# Side-chain requirements of a minibinder against Crl

The target is the sigma factor-binding protein Crl from Enterobacterales.

Target sequence: MTSSLNPTRGKLLKRFAQIGPYIREQQCQESQFFFDCLAVCVNKKVVPEKREFWGWWMKLERNNEQLIYHYQIGLFDKNGDWIHQNISKNDVAESINETLIRFHQFLKTAVSELEMTLIPDEKMNKFPLPIQP

Starting minibinder sequence: GLKYVKWEGDILKVKIEAKGETITFSISEKEIREKKISKKEMQKILHKKLKEVEIKLRKLGVSEKEAKKILSKTDRYVNRALYPIFEDEDN

Predicted structure:
């Protein structure tokens, strides 16, 4: 009988891809997994390849059987970079929060199925967040 | 590095320049719609195209670290450009 081993990086990638189209494999590292969601376009009058988006990103850092998550809500800017930013529009903020909460629920389920533990990063922003430990 | 990601008609064109050489690929909006390619399927297709670019960059002598930076930026720009095609999905 072989001893139980933690899931491989490949197994994690496969499972995370089932949650939705959020994982960005090209931005993942050996022990880090990166997800983002371009939730709401800031200005649809801009040509598609230069548009900015309100949304979120989430990073998981693997430590043995633990996956420590850290996320931010913000702006995917014209340079293709995420910038932390509070969203003042209620309908935009609500839309973003709903996608992030749903993603986190599915992620929690996936992590549990893999016999791992999903833990919030203790150093996340102290301001109110839509996802609480 | 990444020279451009832009739409020309229904074709998203990607151009990367490295070591005096040019690497290109394209994504057809028409093909996506005709084959009803989902956002998830498109991500797999994009990943495969980027792996092919990585191989070419490495053969040209681009370091692993530099190739990864180029691929990461290309991934971000392409996903942004594709957003309008898939905006009705769980985004």
């Amino acid at each position: 009988m072989t001893s139980s081993l933690n899931p491989t990086r490949g197994k994690l990638l496969k499972r995370f891809a089932q949650i939705g189209p959020y994982i960005r494999e090209q931005q993942c590292q050996e022990s880090q997994f990166f997800f983002d969601c371009l939730a709401v376009c800031v200005n649809k009058k801009v040509v598609p390849e230069k548009r900015e988006f309100w949304g979120w990103w989430m990073k998981l850092e693997r430590n043995n059987e633990q996956l420590i998550y850290h996320y931010q809500i913000g702006l995917f800017d014209k340079n293709g970079d995420w910038i932390h930013q509070n969203i003042s529009k209620n309908d935009v903020a609500e839309s973003i929060n709903e996608t992030l909460i749903r993603f986190h629920q599915f992620l929690k389920t996936a992590v549990s199925e893999l016999e791992m533990t999903l833990i919030p990063d203790e150093k996340m922003n102290k301001f109110p967040l839509p996802i609480q430990p | 590095g990444l020279k451009y990601v832009k739409w020309e008609g229904d074709i998203l064109k990607v151009k990367i320049e490295a070591k005096g050489e040019t690497i290109t690929f394209s994504i057809s909006e028409k093909e996506i719609r005709e084959k009803k390619i989902s956002k998830k399927e498109m991500q797999k297709i994009l990943h495969k195209k980027l792996k092919e670019v990585e191989i070419k960059l490495r053969k040209l002598g681009v370091s692993e670290k530099e190739a990864k930076k180029i691929l990461s930026k290309t991934d971000r720009y392409v996903n942004r450009a594709l957003y309008p095609i898939f905006e009705d999905e769980d985004n």

None of these binders has been made or assayed, so every structure and every effect on binding is a prediction.

## Binder helix 3 and its neighbours

The first variant carries S72D, and predicted affinity rises. In binder helix 3, Ser72 only grazes Crl Gln26 and Gln27, whereas Asp72 hydrogen-bonds to the former and rests against the latter. The carboxylate, which reaches farther than a hydroxyl, plausibly makes a better partner for the glutamine amide. Binder Lys68 also gains a bond to the backbone of Crl Gln26, although binder His47 loses its bond to that residue. S72D is carried forward.

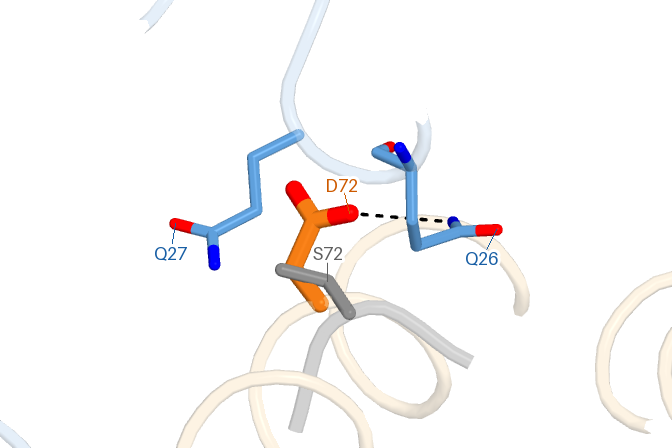
S72D, with the old side chain in gray, the new one in orange, and Crl Gln26 and Gln27 in blue. Throughout, dashed lines are the polar contacts of just the one model drawn; a bond that most other predictions lack is treated as absent in the text.

With L50A and R80K added, predicted affinity falls sharply. The variant cannot be placed reliably on Crl, so only the original contacts offer guidance. Binder Leu50 lies against Crl Gln26, while binder Arg80 hydrogen-bonds to the backbones of Crl Glu49, Arg51, Asp77 and Lys78 and contacts Crl Phe53 and Phe76. Lysine's single amine probably cannot reproduce this guanidinium network, though the shorter side chain at position 50 may contribute.

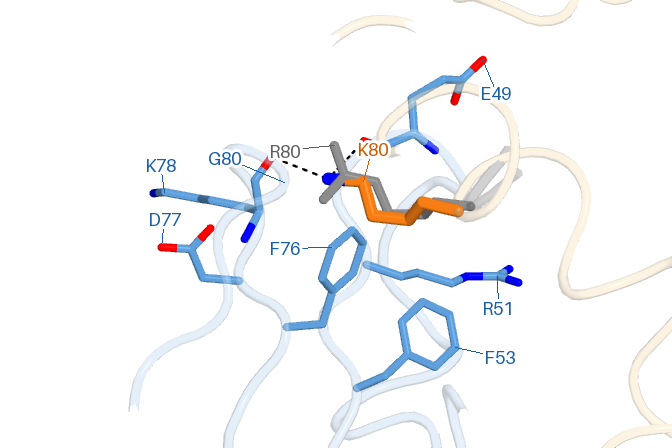
R80K among Crl Glu49, Arg51, Phe53, Phe76, Asp77 and Lys78.

Pairing D75T with R80Y also brings a large fall in predicted affinity, and the binding mode becomes uncertain. Binder Asp75 ordinarily touches Crl Gln26 and hydrogen-bonds to Crl Gln27. Threonine may miss that bond, and tyrosine has only one donor group to replace the several of arginine.

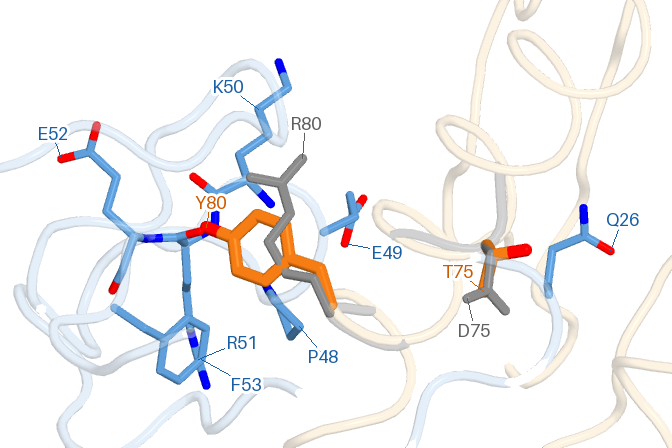
R80Y and D75T, superimposed on the earlier design's pose, near Crl Gln26 and Pro48 to Phe53.

When D75T is combined with Y77H, predicted affinity again falls steeply, with no dependable model of the complex. Binder Tyr77 bonds to the backbone of Crl Asn79, which the shorter histidine may not reach. D75T is common to this variant and the previous one, but neither isolates its effect.

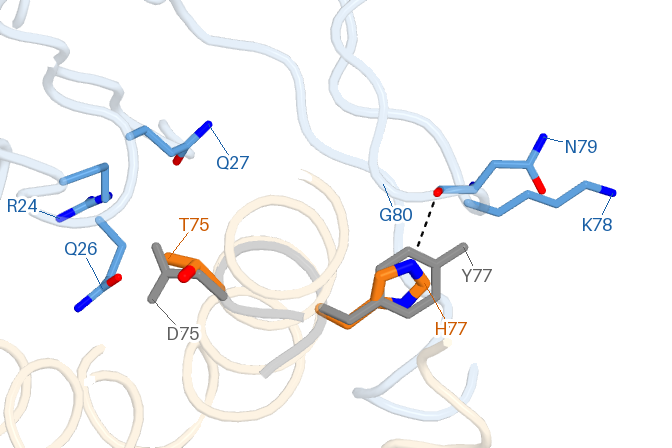
Y77H and D75T beside Crl Gln26, Gln27, Asn79 and Gly80.

The substitutions K40T and R76M make predicted affinity fall far below that of the best design so far, and leave the binder's placement unresolved. Binder Lys40 merely brushes Crl Ala17. Binder Arg76, however, lies against Crl Gln27 and Phe76, bonds to the backbone of Crl Gly80 and forms a salt bridge with Crl Asp81. Methionine can replace neither polar interaction, making R76M the likelier cause.

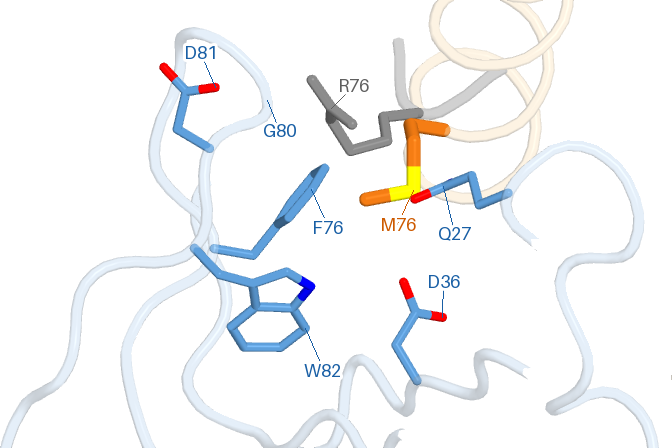
R76M with Crl Gln27, Phe76, Gly80 and Asp81.

## Binder helix 2 and the end of helix 3

K39W alone produces a steep fall in predicted affinity. Binder Lys39 rests on Crl Pro21, and no trustworthy arrangement emerges for the tryptophan variant. Aromatic rings often sit well against proline, so the original contact does not explain the loss.

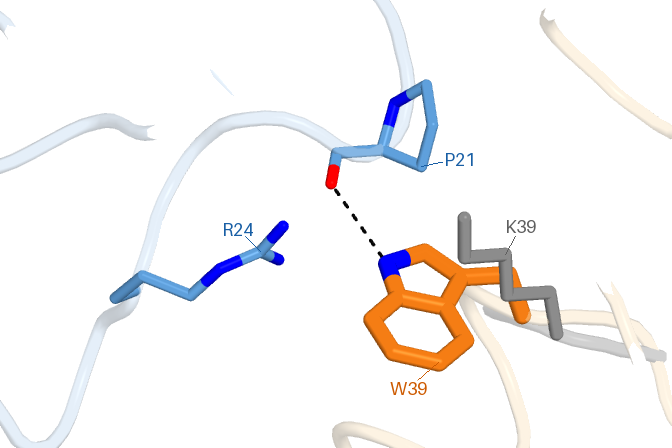
K39W near Crl Pro21 and Arg24.

Predicted affinity also falls markedly with H47Q. Both histidine and glutamine lie against Crl Glu25, and contacts even appear elsewhere, including a hydrogen bond from binder Arg76 to Crl Gln27. These changes do not account for the result, and the best design so far still carries only S72D.

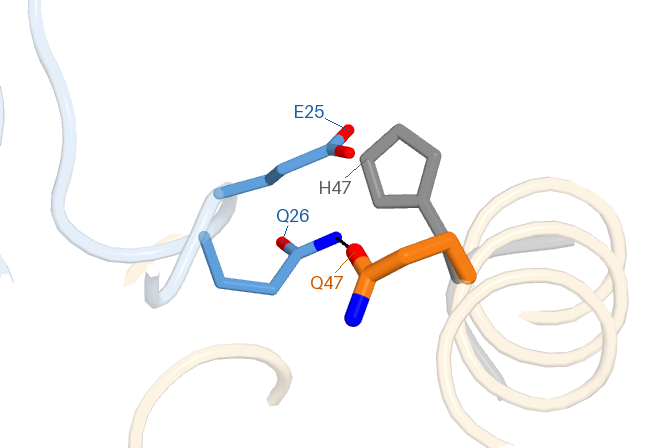
H47Q beside Crl Glu25 and Gln26.

The next variant combines N79T and P84W, and predicted affinity rises. Binder position 79 stays peripheral: asparagine skims Crl Arg24, and threonine skims Crl Leu38 as well. Binder Trp84 meets Crl Pro48, as the proline did. Elsewhere, binder Trp7 gains contact with Crl Pro48, and binder Gln43 settles against Crl Pro21 and bonds to its backbone. The broad indole may cover the target proline better, and removing a proline may regularize helix 3, but neither substitution can be credited separately. Both are kept.

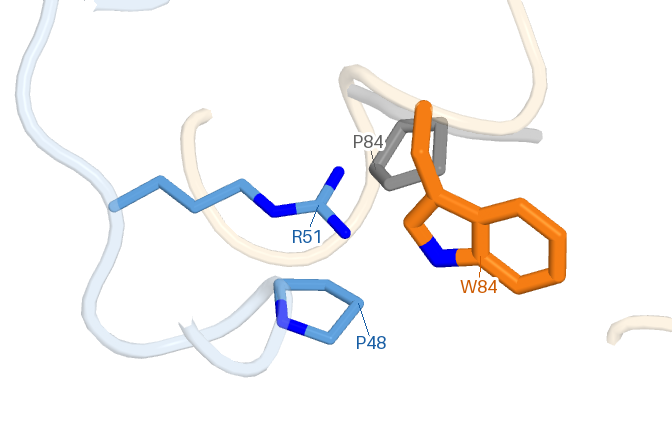
P84W with Crl Pro48 and Arg51.

On this new background, K39W leaves predicted affinity essentially unchanged. Tryptophan takes over the lysine's contact with Crl Pro21. Binder Gln43 trades its packing there for a bond to the backbone of Crl Ile23, and binder Tyr83 loses contact with Crl Leu38. The contrast with the earlier K39W variant suggests that tolerance here depends on the rest of the interface. Lysine is retained.

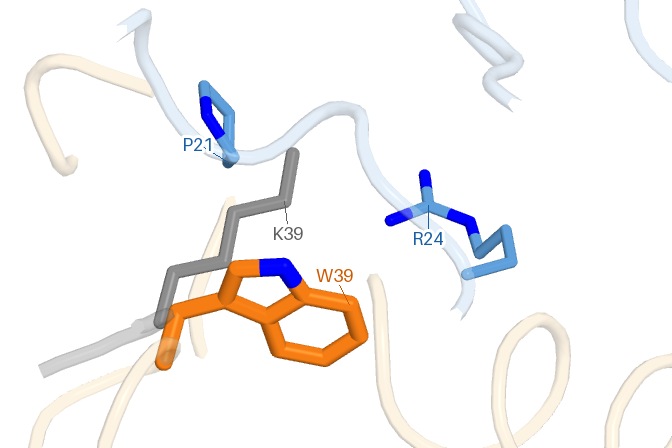
K39W alongside Crl Pro21 and Arg24.

Predicted affinity likewise holds steady when H47Q is repeated. Binder Gln47 now hydrogen-bonds to Crl Gln26, replacing the histidine's contact with Crl Glu25. Binder Asp72 shifts its bond from Crl Gln26 to Gln27, and binder Asp75 loses its own bond to the latter. The polar groups seem to exchange partners without net benefit, and the substitution is not adopted.

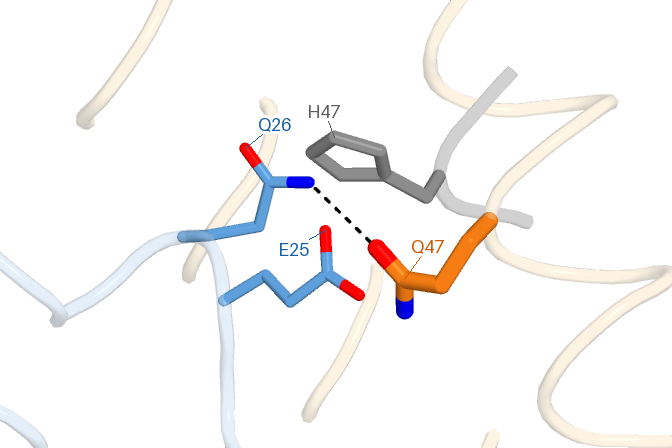
H47Q with Crl Glu25 and Gln26.

## The flanks of the interface

With L71G and E87M, predicted affinity falls. Binder Leu71 lies against Crl Gln26, which glycine scarcely reaches, and methionine removes the salt bridge between binder Glu87 and Crl Lys44. New hydrogen bonds to Crl Gln26 from binder His47 and Glu54 apparently fail to compensate. Glycine may also loosen the helix.

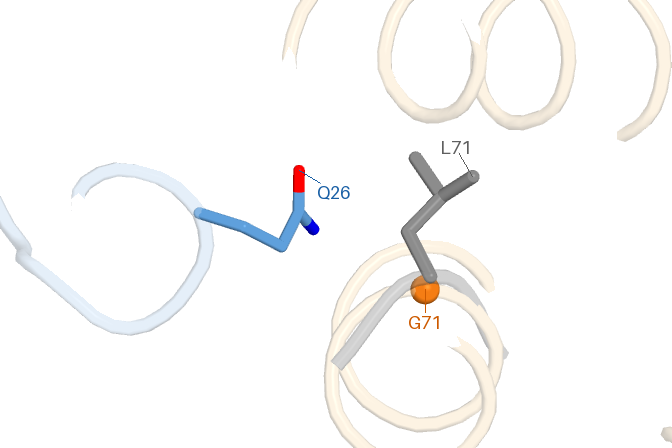
L71G next to Crl Gln26.

A large fall in predicted affinity follows V5K and Y83K, with no well-defined complex. Binder Val5 hardly meets Crl Glu49, but binder Tyr83 sits against Crl Leu38 and Phe53. A charged lysine is probably a poor substitute for an aromatic ring on this hydrophobic patch.

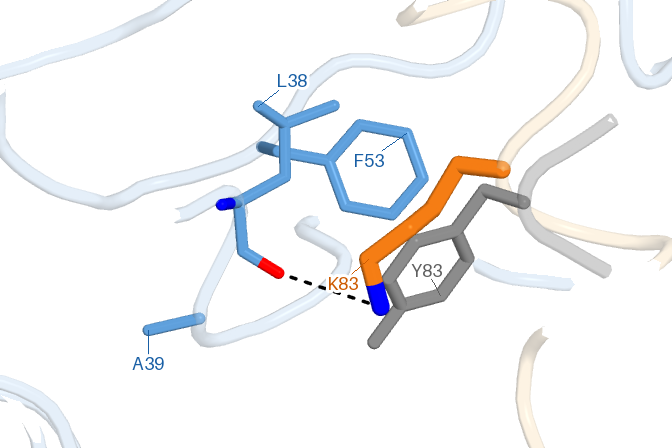
Y83K near Crl Leu38, Ala39 and Phe53.

For K68I with L71K, predicted affinity falls sharply and the docking is unreliable. Binder Lys68 bonds to the backbones of Crl Gln26 and Cys28 and lies along Crl Gln29. The isoleucine side chain cannot donate such bonds, while lysine at binder position 71 puts a charge where leucine meets Crl Gln26. Either change could be responsible.

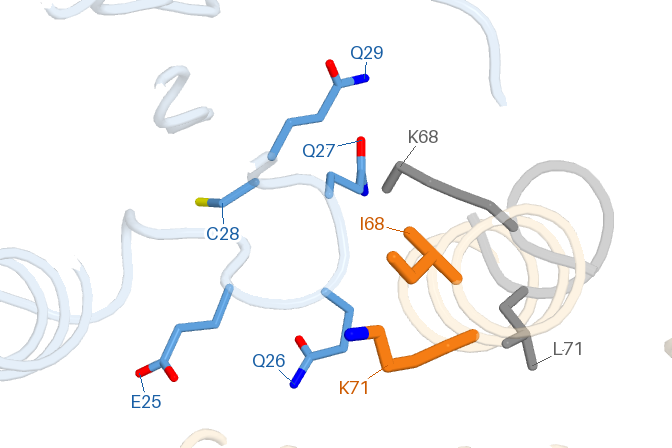
K68I and L71K along Crl Glu25 to Gln29.

Q43E and W84H together cause another steep fall in predicted affinity, leaving the new contacts uncertain. Binder Gln43 hydrogen-bonds to the backbone of Crl Pro21, whose carbonyl needs a donor that a charged glutamate lacks. Histidine at binder position 84 would also offer Crl Pro48 less surface than tryptophan does.

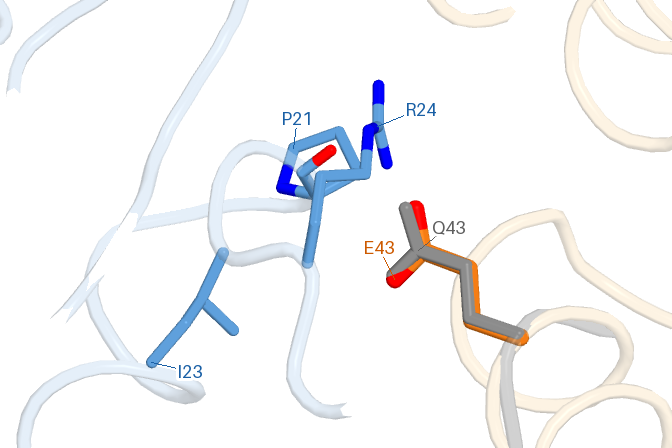
Q43E, overlaid on the earlier design's pose, with Crl Pro21, Ile23 and Arg24.

## Along binder helix 3, facing the Crl loops

The variant bearing Y77S and Y83G shows a large fall in predicted affinity. Serine loses the tyrosine's bond to the backbone of Crl Asn79, and glycine gives up most of the contact with Crl Leu38 and Phe53. Binder Arg80 also loses its packing against Crl Glu49 and its bond to Crl Asp77, which suggests that removing both rings unsettles the network between them.

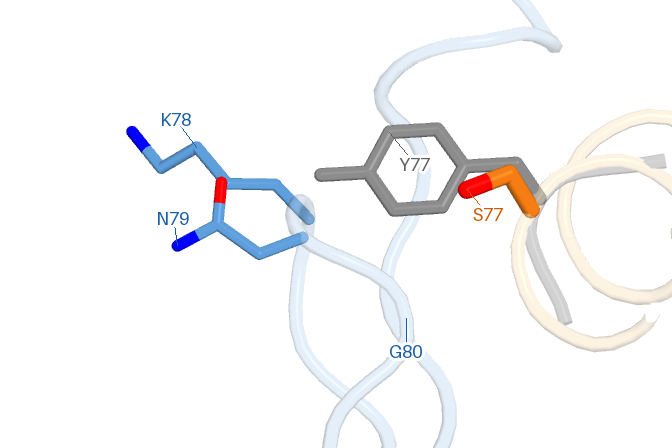
Y77S beside Crl Lys78, Asn79 and Gly80.

Predicted affinity falls heavily with R80N and A81R, and no credible binding mode remains. Asparagine is probably too short to span the Crl backbone groups that binder Arg80 links. An arginine replacing binder Ala81, which fits against Crl Glu49, would project about 100 degrees farther around the helix and is unlikely to fill the same site.

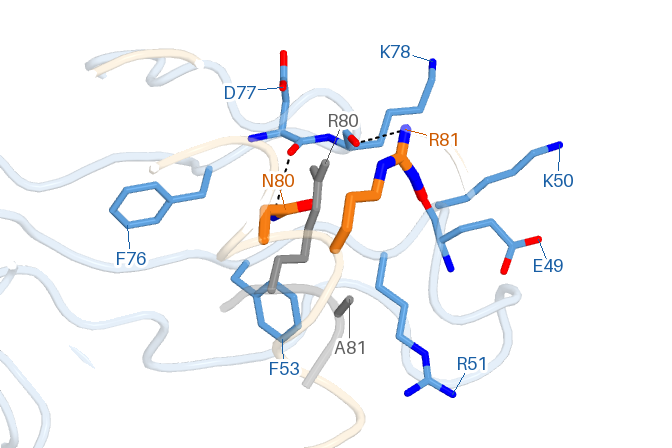
R80N and A81R among Crl Glu49, Arg51, Phe53, Phe76, Asp77 and Lys78.

Combining L71R with E87A makes predicted affinity fall sharply, and the complex is again poorly defined. Alanine cannot form the salt bridge to Crl Lys44, and arginine brings length and charge to the leucine's place against Crl Gln26. Glycine, lysine and arginine at binder position 71 all accompany losses, suggesting a preference for leucine, though each comes with a second substitution.

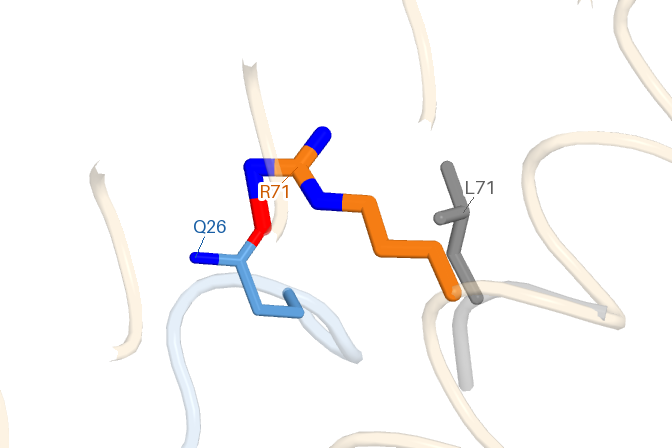
L71R beside Crl Gln26.

With G1M and Y77L, predicted affinity rises. Binder position 1 has no stable contact with Crl before or after. Binder Leu77 gives up the tyrosine's hydrogen bond and only skirts Crl Asn79 and Gly80. However, binder Lys73, one turn away, now bonds to the backbone of Crl Asn79 and forms a salt bridge with Crl Asp81, while binder Glu87 loses its bridge to Crl Lys44. Leucine may make room for the lysine or stabilize the helix, although a contribution from G1M cannot be excluded. Both substitutions are kept.

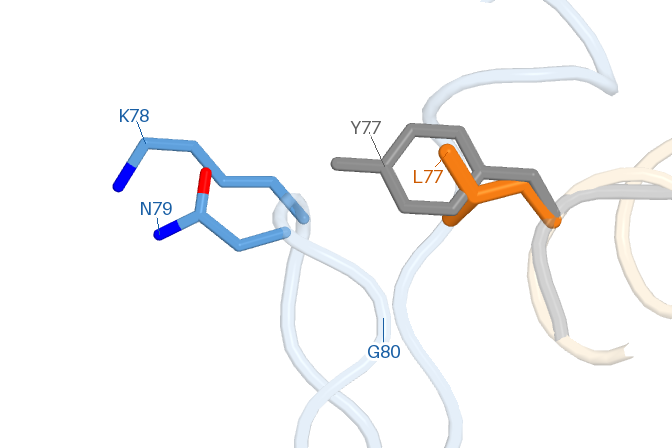
Y77L with Crl Lys78, Asn79 and Gly80.

## The interface as a whole

The best design overall carries G1M, S72D, Y77L, N79T and P84W. Its predicted affinity is far above that of the starting design, and its interface is modelled with confidence.

Final sequence: MLKYVKWEGDILKVKIEAKGETITFSISEKEIREKKISKKEMQKILHKKLKEVEIKLRKLGVSEKEAKKILDKTDRLVTRALYWIFEDEDN

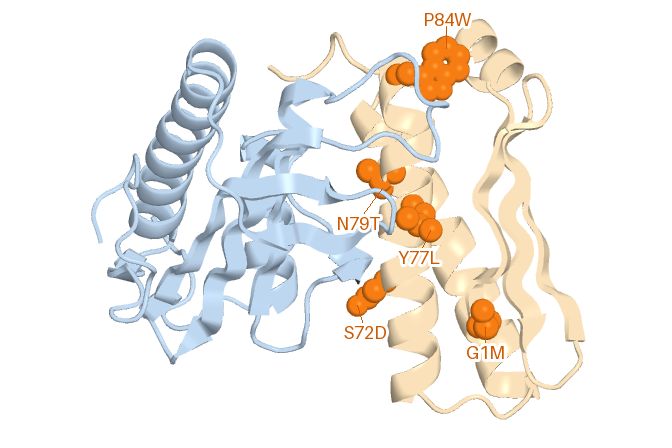
The final complex, with Crl in pale blue, the binder in pale orange and the side chains that differ from the start as orange spheres.

The predictions favor an interface carried mainly by binder helix 3. At its centre, binder Arg80 links the backbone around Crl Glu49 and Asp77, while binder Arg76 and Lys73 supply positive charge to Crl Asp81. Toward one end, the segment around Crl Gln26 and Gln27 is well served by a long donor at binder position 68, leucine at 71 and aspartates at 72 and 75. Toward the other, aromatic rings at binder positions 83 and 84 cover Crl Leu38, Phe53 and Pro48. From helix 2, binder Gln43 offers a neutral donor to the backbone of Crl Pro21.

Most of these preferences are inferred from paired substitutions. With that caution, the predictions argue against replacing the central arginines, putting charge or glycine at binder positions 71 and 83, or removing the donors at 43 and 68. Binder Lys39 and His47 are best retained, since their replacements are neutral or harmful depending on the background. By contrast, the hydrogen bond of binder Tyr77 and the salt bridge of binder Glu87 appear dispensable when other polar contacts form.